Designing a minibinder against a DUF2147 protein

Our target is a DUF2147 domain-containing protein from Paracoccaceae.

Target sequence: MPYLQHPILVAAITFALWSGLAHGDGLPGLWVTGPDYKGQVGHVSISPCGGALCGTVTRAFDEAGQPVKTPNVGKRVIWDVTGTGDGRYEGLMHISQLGATVRGTFELNGPRLKVRGCLGPVCQAQTWTRVE

Starting binder sequence: MSFEDLSPEEREEYREDFRRIIRFARRLARRLGQEVDFDEDKLGNEDEVERVEQFLERNLNLNLFDDDEEE

Predicted structure:
Amino acid sequence: MPYLQHPILVAAITFALWSGLAHGDGLPGLWVTGPDYKGQVGHVSISPCGGALCGTVTRAFDEAGQPVKTPNVGKRVIWDVTGTGDGRYEGLMHISQLGATVRGTFELNGPRLKVRGCLGPVCQAQTWTRVE
Amino acid sequence: MSFEDLSPEEREEYREDFRRIIRFARRLARRLGQEVDFDEDKLGNEDEVERVEQFLERNLNLNLFDDDEEE
């Protein structure tokens, strides 16, 4: 392995790292979900995975806003997400209450993300809010 | 793409998906002590689809993940 440390290589590494943390540059980032039936919300981190985007639950909070420990933390809940233009994305989602993987669409609008999942003609949607 | 643009196999999957979610909605209604009259054969009826969607939104408030508390 070369030991040469060129200013260009250092700058490129630093720039790439900072670019990966930028807010508002598309779907990647940290998002807070809408509430579930118990009023709990989660944080979903969306990031590159295998040529697409994936979303993983990183934290969960109860109705009072207190952190909770839940088996959902660490689960990949969306995957194979790819852009279709104009802030729109398509991918797959797992709906555990249905025991099914469904097709999902994701539409960015500023700090908000409309997440929509359909099984046959029946669809449900939530709006997620960007944290980071 | 509309339902009529689907292949015969895709149409059957679409019908089965509708039946699956209707059966789920009926199970949820029973758990809540509610009576519902959803018809799993009314796939092409937009009013029926909307009724099911509204029921699920009001009573489940669906999320991508569930809290799997063991009880």

Every structure and outcome here is a prediction, with no measured affinity behind it.

We begin with Phe65Ile, in the binder's C-terminal loop, and it scores above the starting design. Phenylalanine lies against the target's Gly42, Val57 and Asn72. Isoleucine keeps Gly42 and Val57, adds Gln40 and Val41, and makes a backbone hydrogen bond to Thr70. The pose shifts and neighboring binder residues gain backbone bonds, so the smaller side chain may let the loop settle more closely. This design becomes the incumbent, our best so far.

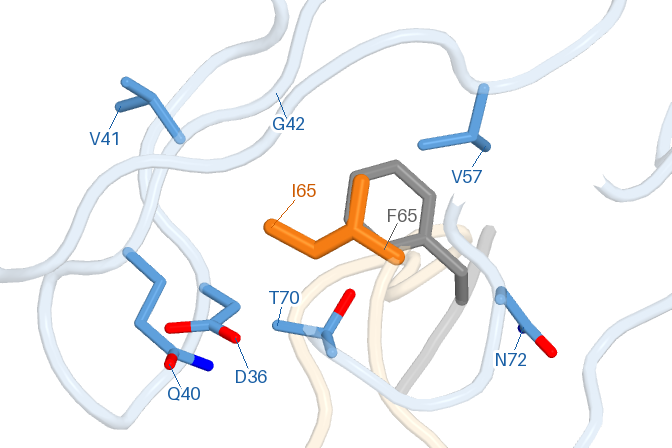
Phe65Ile near the target's Gln40, Val41, Gly42 and Val57, with the old side chain gray, the new one orange and target residues blue. In every panel, a dashed line is a polar contact in that particular model; the discussion ignores those that don't recur across predictions.

Tyr14Trp, in the binder's first helix, scores level with the incumbent. Either ring rests on the target's Gly120 and Pro121, and the larger one finds no new partner. We keep tyrosine.

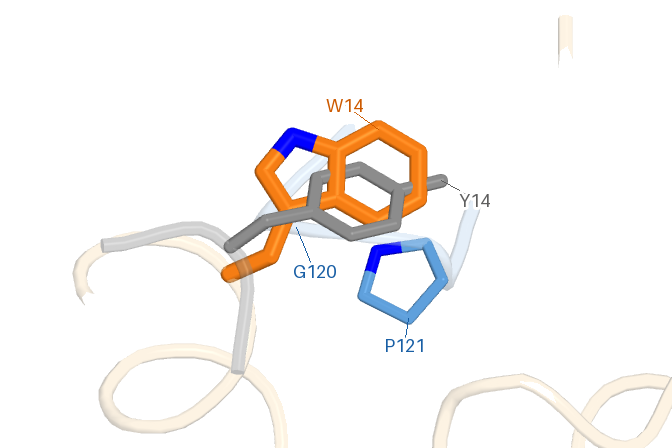
Tyr14Trp beside the target's Gly120 and Pro121.

With Ile65Arg/Asp68Ser, the design is predicted to bind worse. Arginine forms a salt bridge with the target's Asp36 but leaves the patch around Val41 and Val57, serine gives up a salt bridge to the target's Lys38, and the pose shifts. The new charge pair apparently cannot repay those losses.

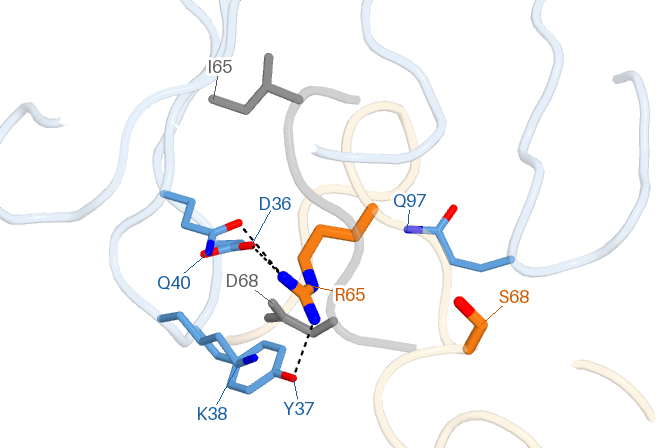
Ile65Arg/Asp68Ser near the target's Asp36, Lys38 and Gln40, with the old binder laid onto the new pose.

Phe24Leu/Leu43Tyr/Leu64Ala scores below the incumbent. On the target, position 24 loses Gln97 and position 43 loses Pro121. Alanine at 64 preserves the backbone bond to Asn72 but is too short to reach Val77, Ile78 and Trp128. Vacating that hydrophobic pocket is a plausible cost, though any of these substitutions could contribute.

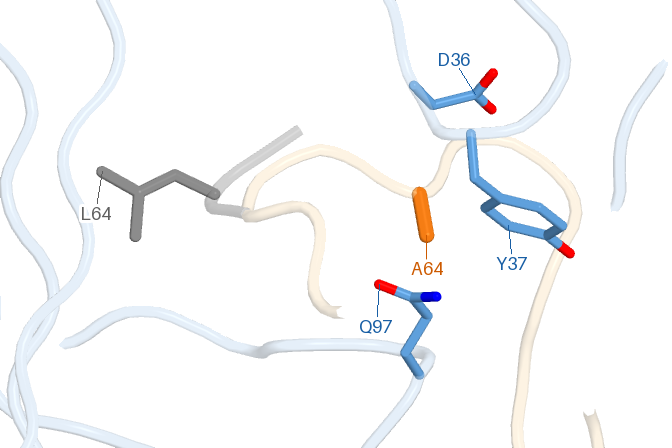
Leu64Ala with the target's Asp36, Tyr37 and Gln97, the old binder laid onto the new pose.

Next comes Gly44Pro/Asn61Gly/Leu62Trp, which is predicted to bind better. Tryptophan keeps the target's Gln124 and trades Val115, Ala125 and Gln126 for Ile95, Gln97 and Leu98, a largely nonpolar surface suited to a broad ring. Gly61 surrenders the asparagine's hydrogen bonds, while Pro44 just grazes the target's Pro121. We cannot divide the credit, and all three substitutions carry forward.

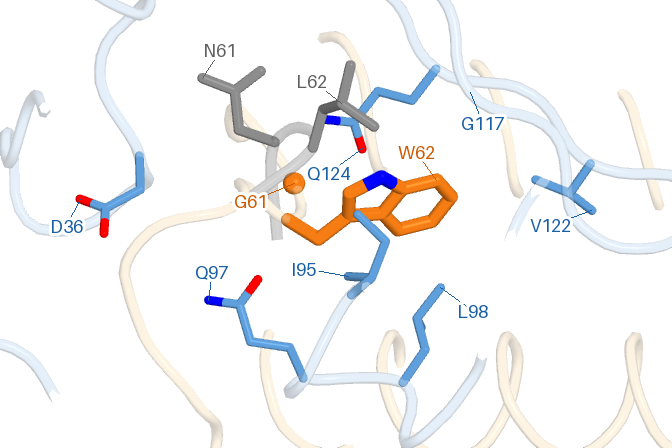
Leu62Trp and Asn61Gly among the target's Asp36, Ile95, Gln97, Leu98 and Gln124.

Glu57Gln, in the binder's second helix, leaves the prediction essentially unchanged. Glutamate has no lasting contact, and glutamine only brushes the target's Gln124 and Ala125, so the charge seems unimportant. The incumbent stays.

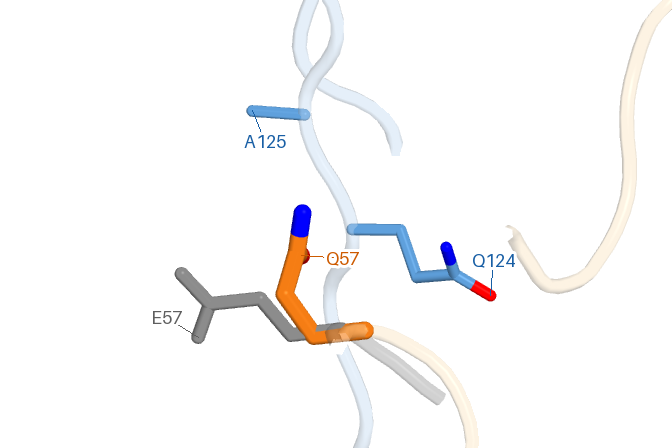
Glu57Gln near the target's Gln124 and Ala125.

Glu35Pro/Lys42Ala/Leu60Gly scores above the incumbent and replaces it. Binder positions 35 and 42 have no stable contact before or after. Glycine at 60 loosens the leucine's hold on the target's Pro35, Asp36 and Tyr37. Elsewhere, the binder's Asp17 and Arg20 gain hydrogen bonds to the target backbone at Gly120 and Leu98. The contacts at the substituted sites do not explain the gain; altered loop flexibility might.

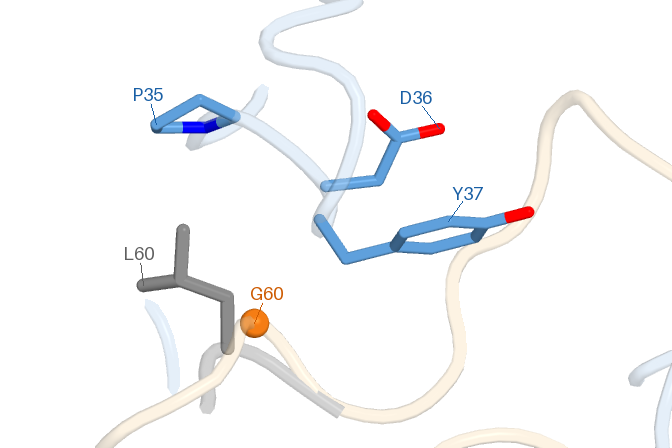
Leu60Gly beside the target's Pro35, Asp36 and Tyr37.

For Leu56Met/Leu64Met/Asp68Ser, predicted binding is about the same, and we keep none of them. Met64 reaches the same target residues as leucine: Val77, Ile78, Met93, Ile95 and Trp128. This pocket seems to accept another hydrophobic chain of similar size. Met56 slips off the target's Gln124, and Ser68 only skims Ser96 and Gln97.

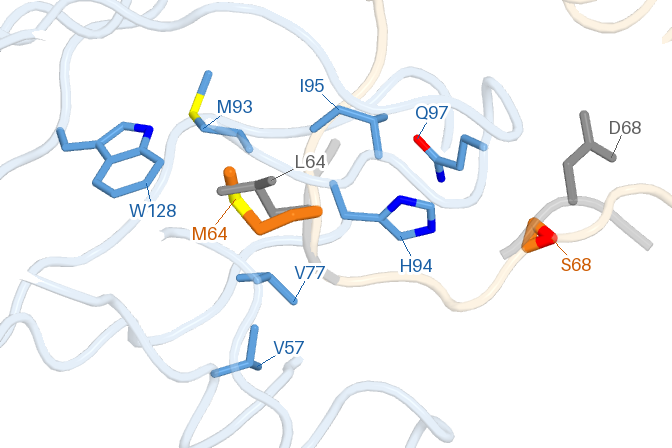
Leu64Met/Asp68Ser with the target's Val77, Met93, Ile95, Gln97 and Trp128.

Val49Leu, in the second helix, is predicted to bind worse. Both side chains meet the target's Pro121, but with leucine the binder's Pro44 loses that same proline, and its Asp17 loses the bond to Gly120. This substitution stands alone, so the cost is its own: the longer chain probably crowds a close fit around the target's loop.

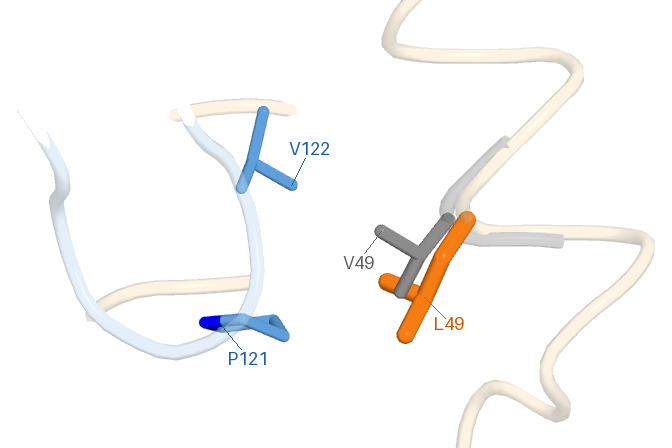
Val49Leu against the target's Pro121 and Val122.

Now take Tyr14Trp/Ile21Val, which scores above the incumbent and takes its place. Trp14 covers the target's Gly120 and Pro121 just as tyrosine does. Val21 keeps the target's Leu119 and Val122 and releases Leu98. Since tryptophan alone made no difference in an earlier background, the smaller valine may be easing the fit, but the pair could also act together.

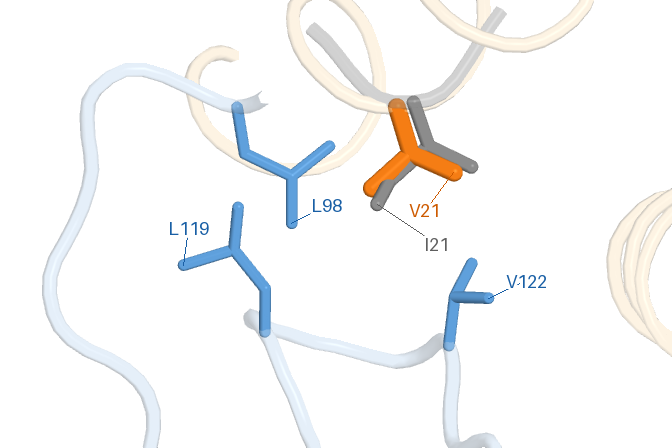
Ile21Val beside the target's Leu98, Leu119 and Val122.

Trp14Tyr/Asn45Asp/Ile65Phe ties with the incumbent, which we retain. Position 14 keeps its partners, and position 45 remains away from the interface. Phe65 now holds all of isoleucine's contacts and also lies against the target's Asp36 and Thr70. Isoleucine's early advantage may therefore depend on the surrounding loop.

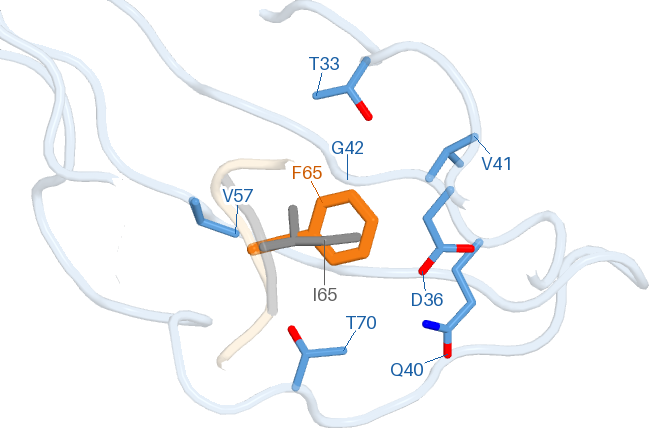
Ile65Phe among the target's Asp36, Gln40, Val41, Gly42, Val57 and Thr70.

Glu57Gln, tried on this incumbent, scores neither above nor below it. Glutamate only skirts the target's Gln124, whereas glutamine bonds to the backbone of Ala125. A hydrogen bond at the rim may do little more than replace one to water, and we keep glutamate.

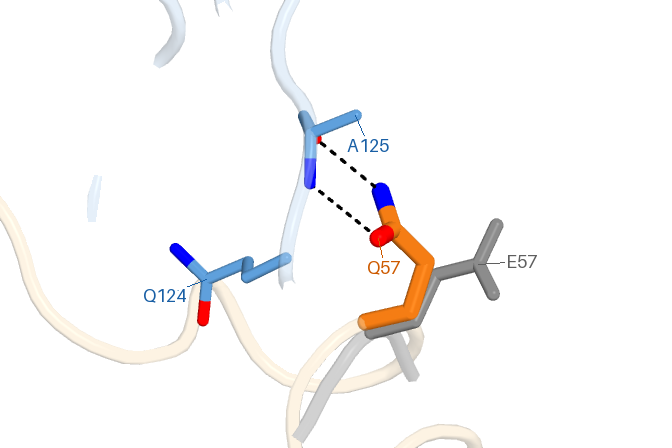
Glu57Gln alongside the target's Gln124 and Ala125.

With Phe24Gln, predicted binding holds steady. Glutamine lies along the target's Gln97 and Leu98 as the ring does, suggesting that this first-helix position need not be aromatic. The incumbent stands.

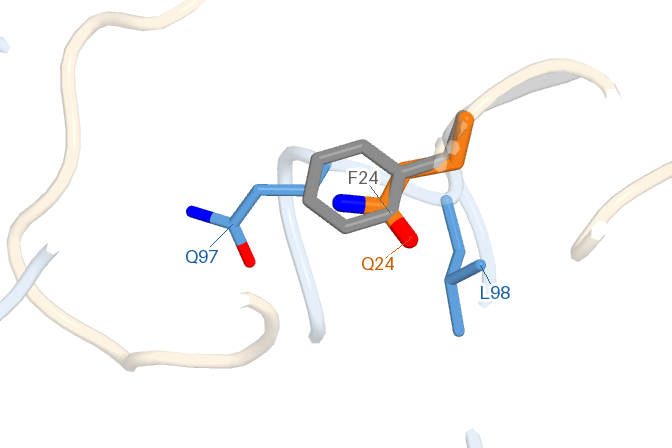
Phe24Gln against the target's Gln97 and Leu98.

Leu56Asn/Trp62Leu scores far below the incumbent. Asn56 has only a faint hold on the target's Gln124. Leu62 retains Ile95, Leu98 and Gln124 but loses Val122 and Cys123, and the binder's Leu64 loses Ile95. Together, the smaller side chains may leave this strand of the target poorly covered, though we cannot blame either alone.

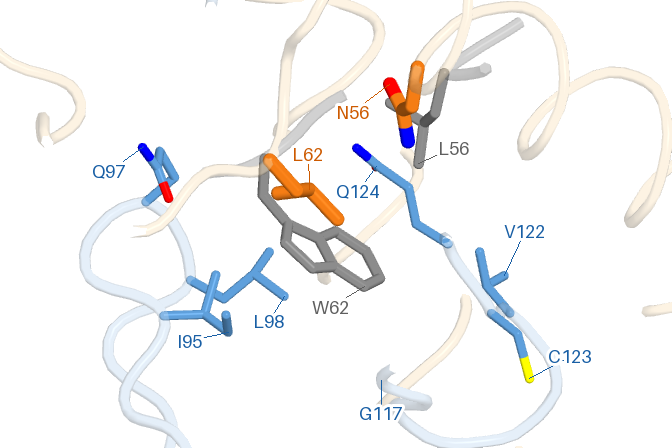
Leu56Asn/Trp62Leu near the target's Ile95, Leu98, Val122, Cys123 and Gln124.

Val21Lys/Asn63Phe is predicted to bind much worse. Lysine leaves the target's Leu119 and reaches the backbone of Cys123, bringing charge into a nonpolar patch. Phenylalanine abandons the asparagine's hydrogen bonds to the target's Asp36 and Gln97 for a surface including Met93, Val115 and Gln126. The pose shifts and the first helix loses Gly120, so the new contacts seem to come at the expense of the established fit.

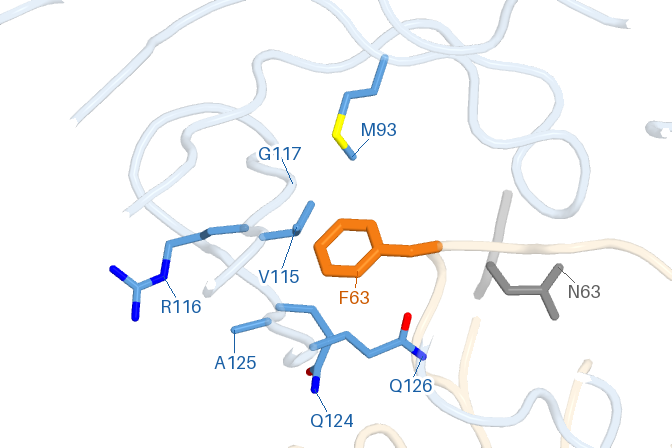
Asn63Phe among the target's Met93, Val115, Gly117, Gln124 and Gln126.

The design with Phe24Arg/Glu53Leu/Glu70Asp lands far below the incumbent. Arg24 keeps the target's Gln97 and Leu98, and binder position 70 makes no lasting contact either way. The clearest change is in the second helix: Glu53 lies on the target's Val122 and hydrogen bonds with Cys123 and Gln124, while leucine makes only glancing contact. Losing that polar anchor is a likely cause, though arginine's charge could also matter.

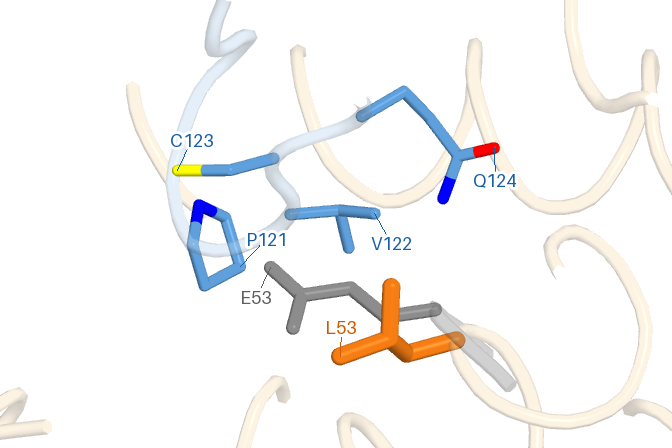
Glu53Leu beside the target's Pro121, Val122, Cys123 and Gln124.

Arg20Lys/Trp62Leu/Ile65Phe scores on a par with the incumbent and is set aside. Lys20 keeps the target's Leu119 but loses arginine's bonds to the backbone of Leu98 and Gly99. Leu62 settles against the target's Gln97 and Leu98 and bonds through its backbone to Gln126, while Phe65 again fills isoleucine's site. Tryptophan is thus replaceable in this setting, which suggests that the earlier large drop involved Asn56 or its pairing with Leu62.

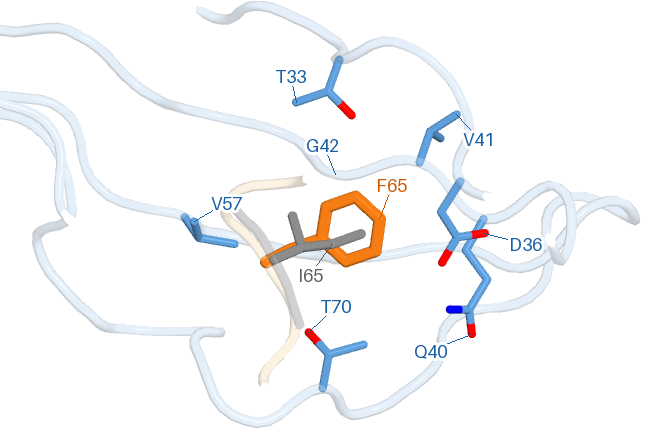
Ile65Phe with the target's Asp36, Gln40, Val41, Val57 and Thr70.

For Val21Phe/Glu53Ala, the prediction is worse binding. Phe21 adds the target's Leu98 to its partners, but the binder's Trp62 loses Leu98 and Val122, as though displaced by the ring. Ala53 keeps its backbone bond to the target's Gln124 while losing Val122 and the bond to Cys123. Crowding, the missing glutamate, or both could be responsible.

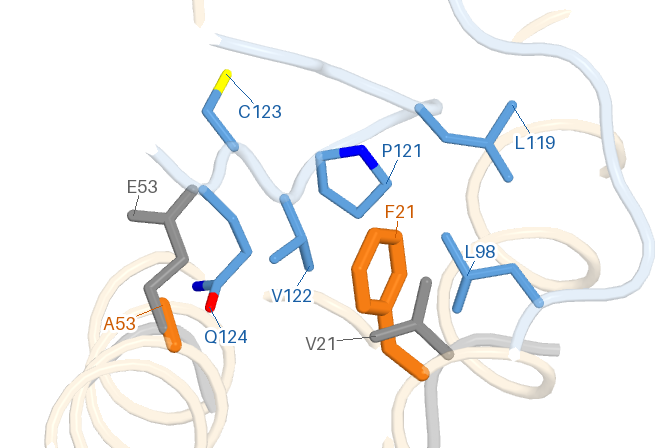
Val21Phe/Glu53Ala near the target's Leu98, Leu119, Val122, Cys123 and Gln124.

Glu53Tyr/Leu64Asn/Asp67Val scores below the incumbent. Tyrosine fails to reproduce glutamate's hydrogen bonds. Asn64 retains the backbone bond to the target's Asn72 but withdraws from the hydrophobic pocket, a poor setting for an amide, and Val67 loses the target's Ser96. The changes at 53 and 64 both echo earlier losses, though neither is isolated.

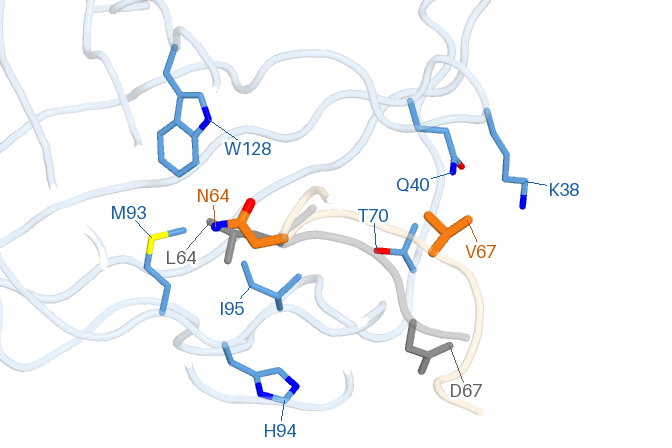
Leu64Asn/Asp67Val with the target's Lys38, Thr70, Met93, Ile95 and Trp128.

The best design overall is the incumbent carrying Tyr14Trp/Ile21Val/Glu35Pro/Lys42Ala/Gly44Pro/Leu60Gly/Asn61Gly/Leu62Trp/Phe65Ile. It is predicted to bind far better than the start, and its interface is modelled with confidence.

Final binder sequence: MSFEDLSPEEREEWREDFRRVIRFARRLARRLGQPVDFDEDALPNEDEVERVEQFLERNGGWNLIDDDEEE

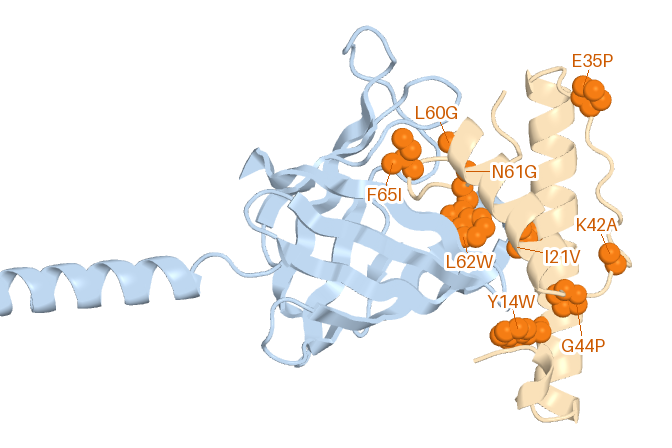
The final complex, with the target pale blue, the binder pale orange and side chains that differ from the start as orange spheres.

So what does this target want? The predictions favor a close nonpolar fit around its Leu119 to Val122 stretch, with an aromatic ring at binder position 14, phenylalanine at 18, and compact valines at 21 and 49. Beside these, they favor Glu53, bonding to the target backbone at Cys123. Every design that replaces it scores lower, though always with other substitutions present.

In the binder's C-terminal loop, the predictions favor leucine or methionine at 64 for the pocket lined by the target's Val77, Ile78, Met93, Ile95 and Trp128, and isoleucine or, in later backgrounds, phenylalanine at 65 against Val41, Gly42 and Val57. The best design pairs these with glycines at 60 and 61, tryptophan at 62 and a hydrogen-bonding asparagine at 63. Positions 24 and 57 both tolerate glutamine.

They disfavor leucine at 49 and, on the weaker evidence of combined substitutions, bulk or charge at 21, asparagine at 56, phenylalanine at 63, a tiny or polar residue at 64, and arginine at 65.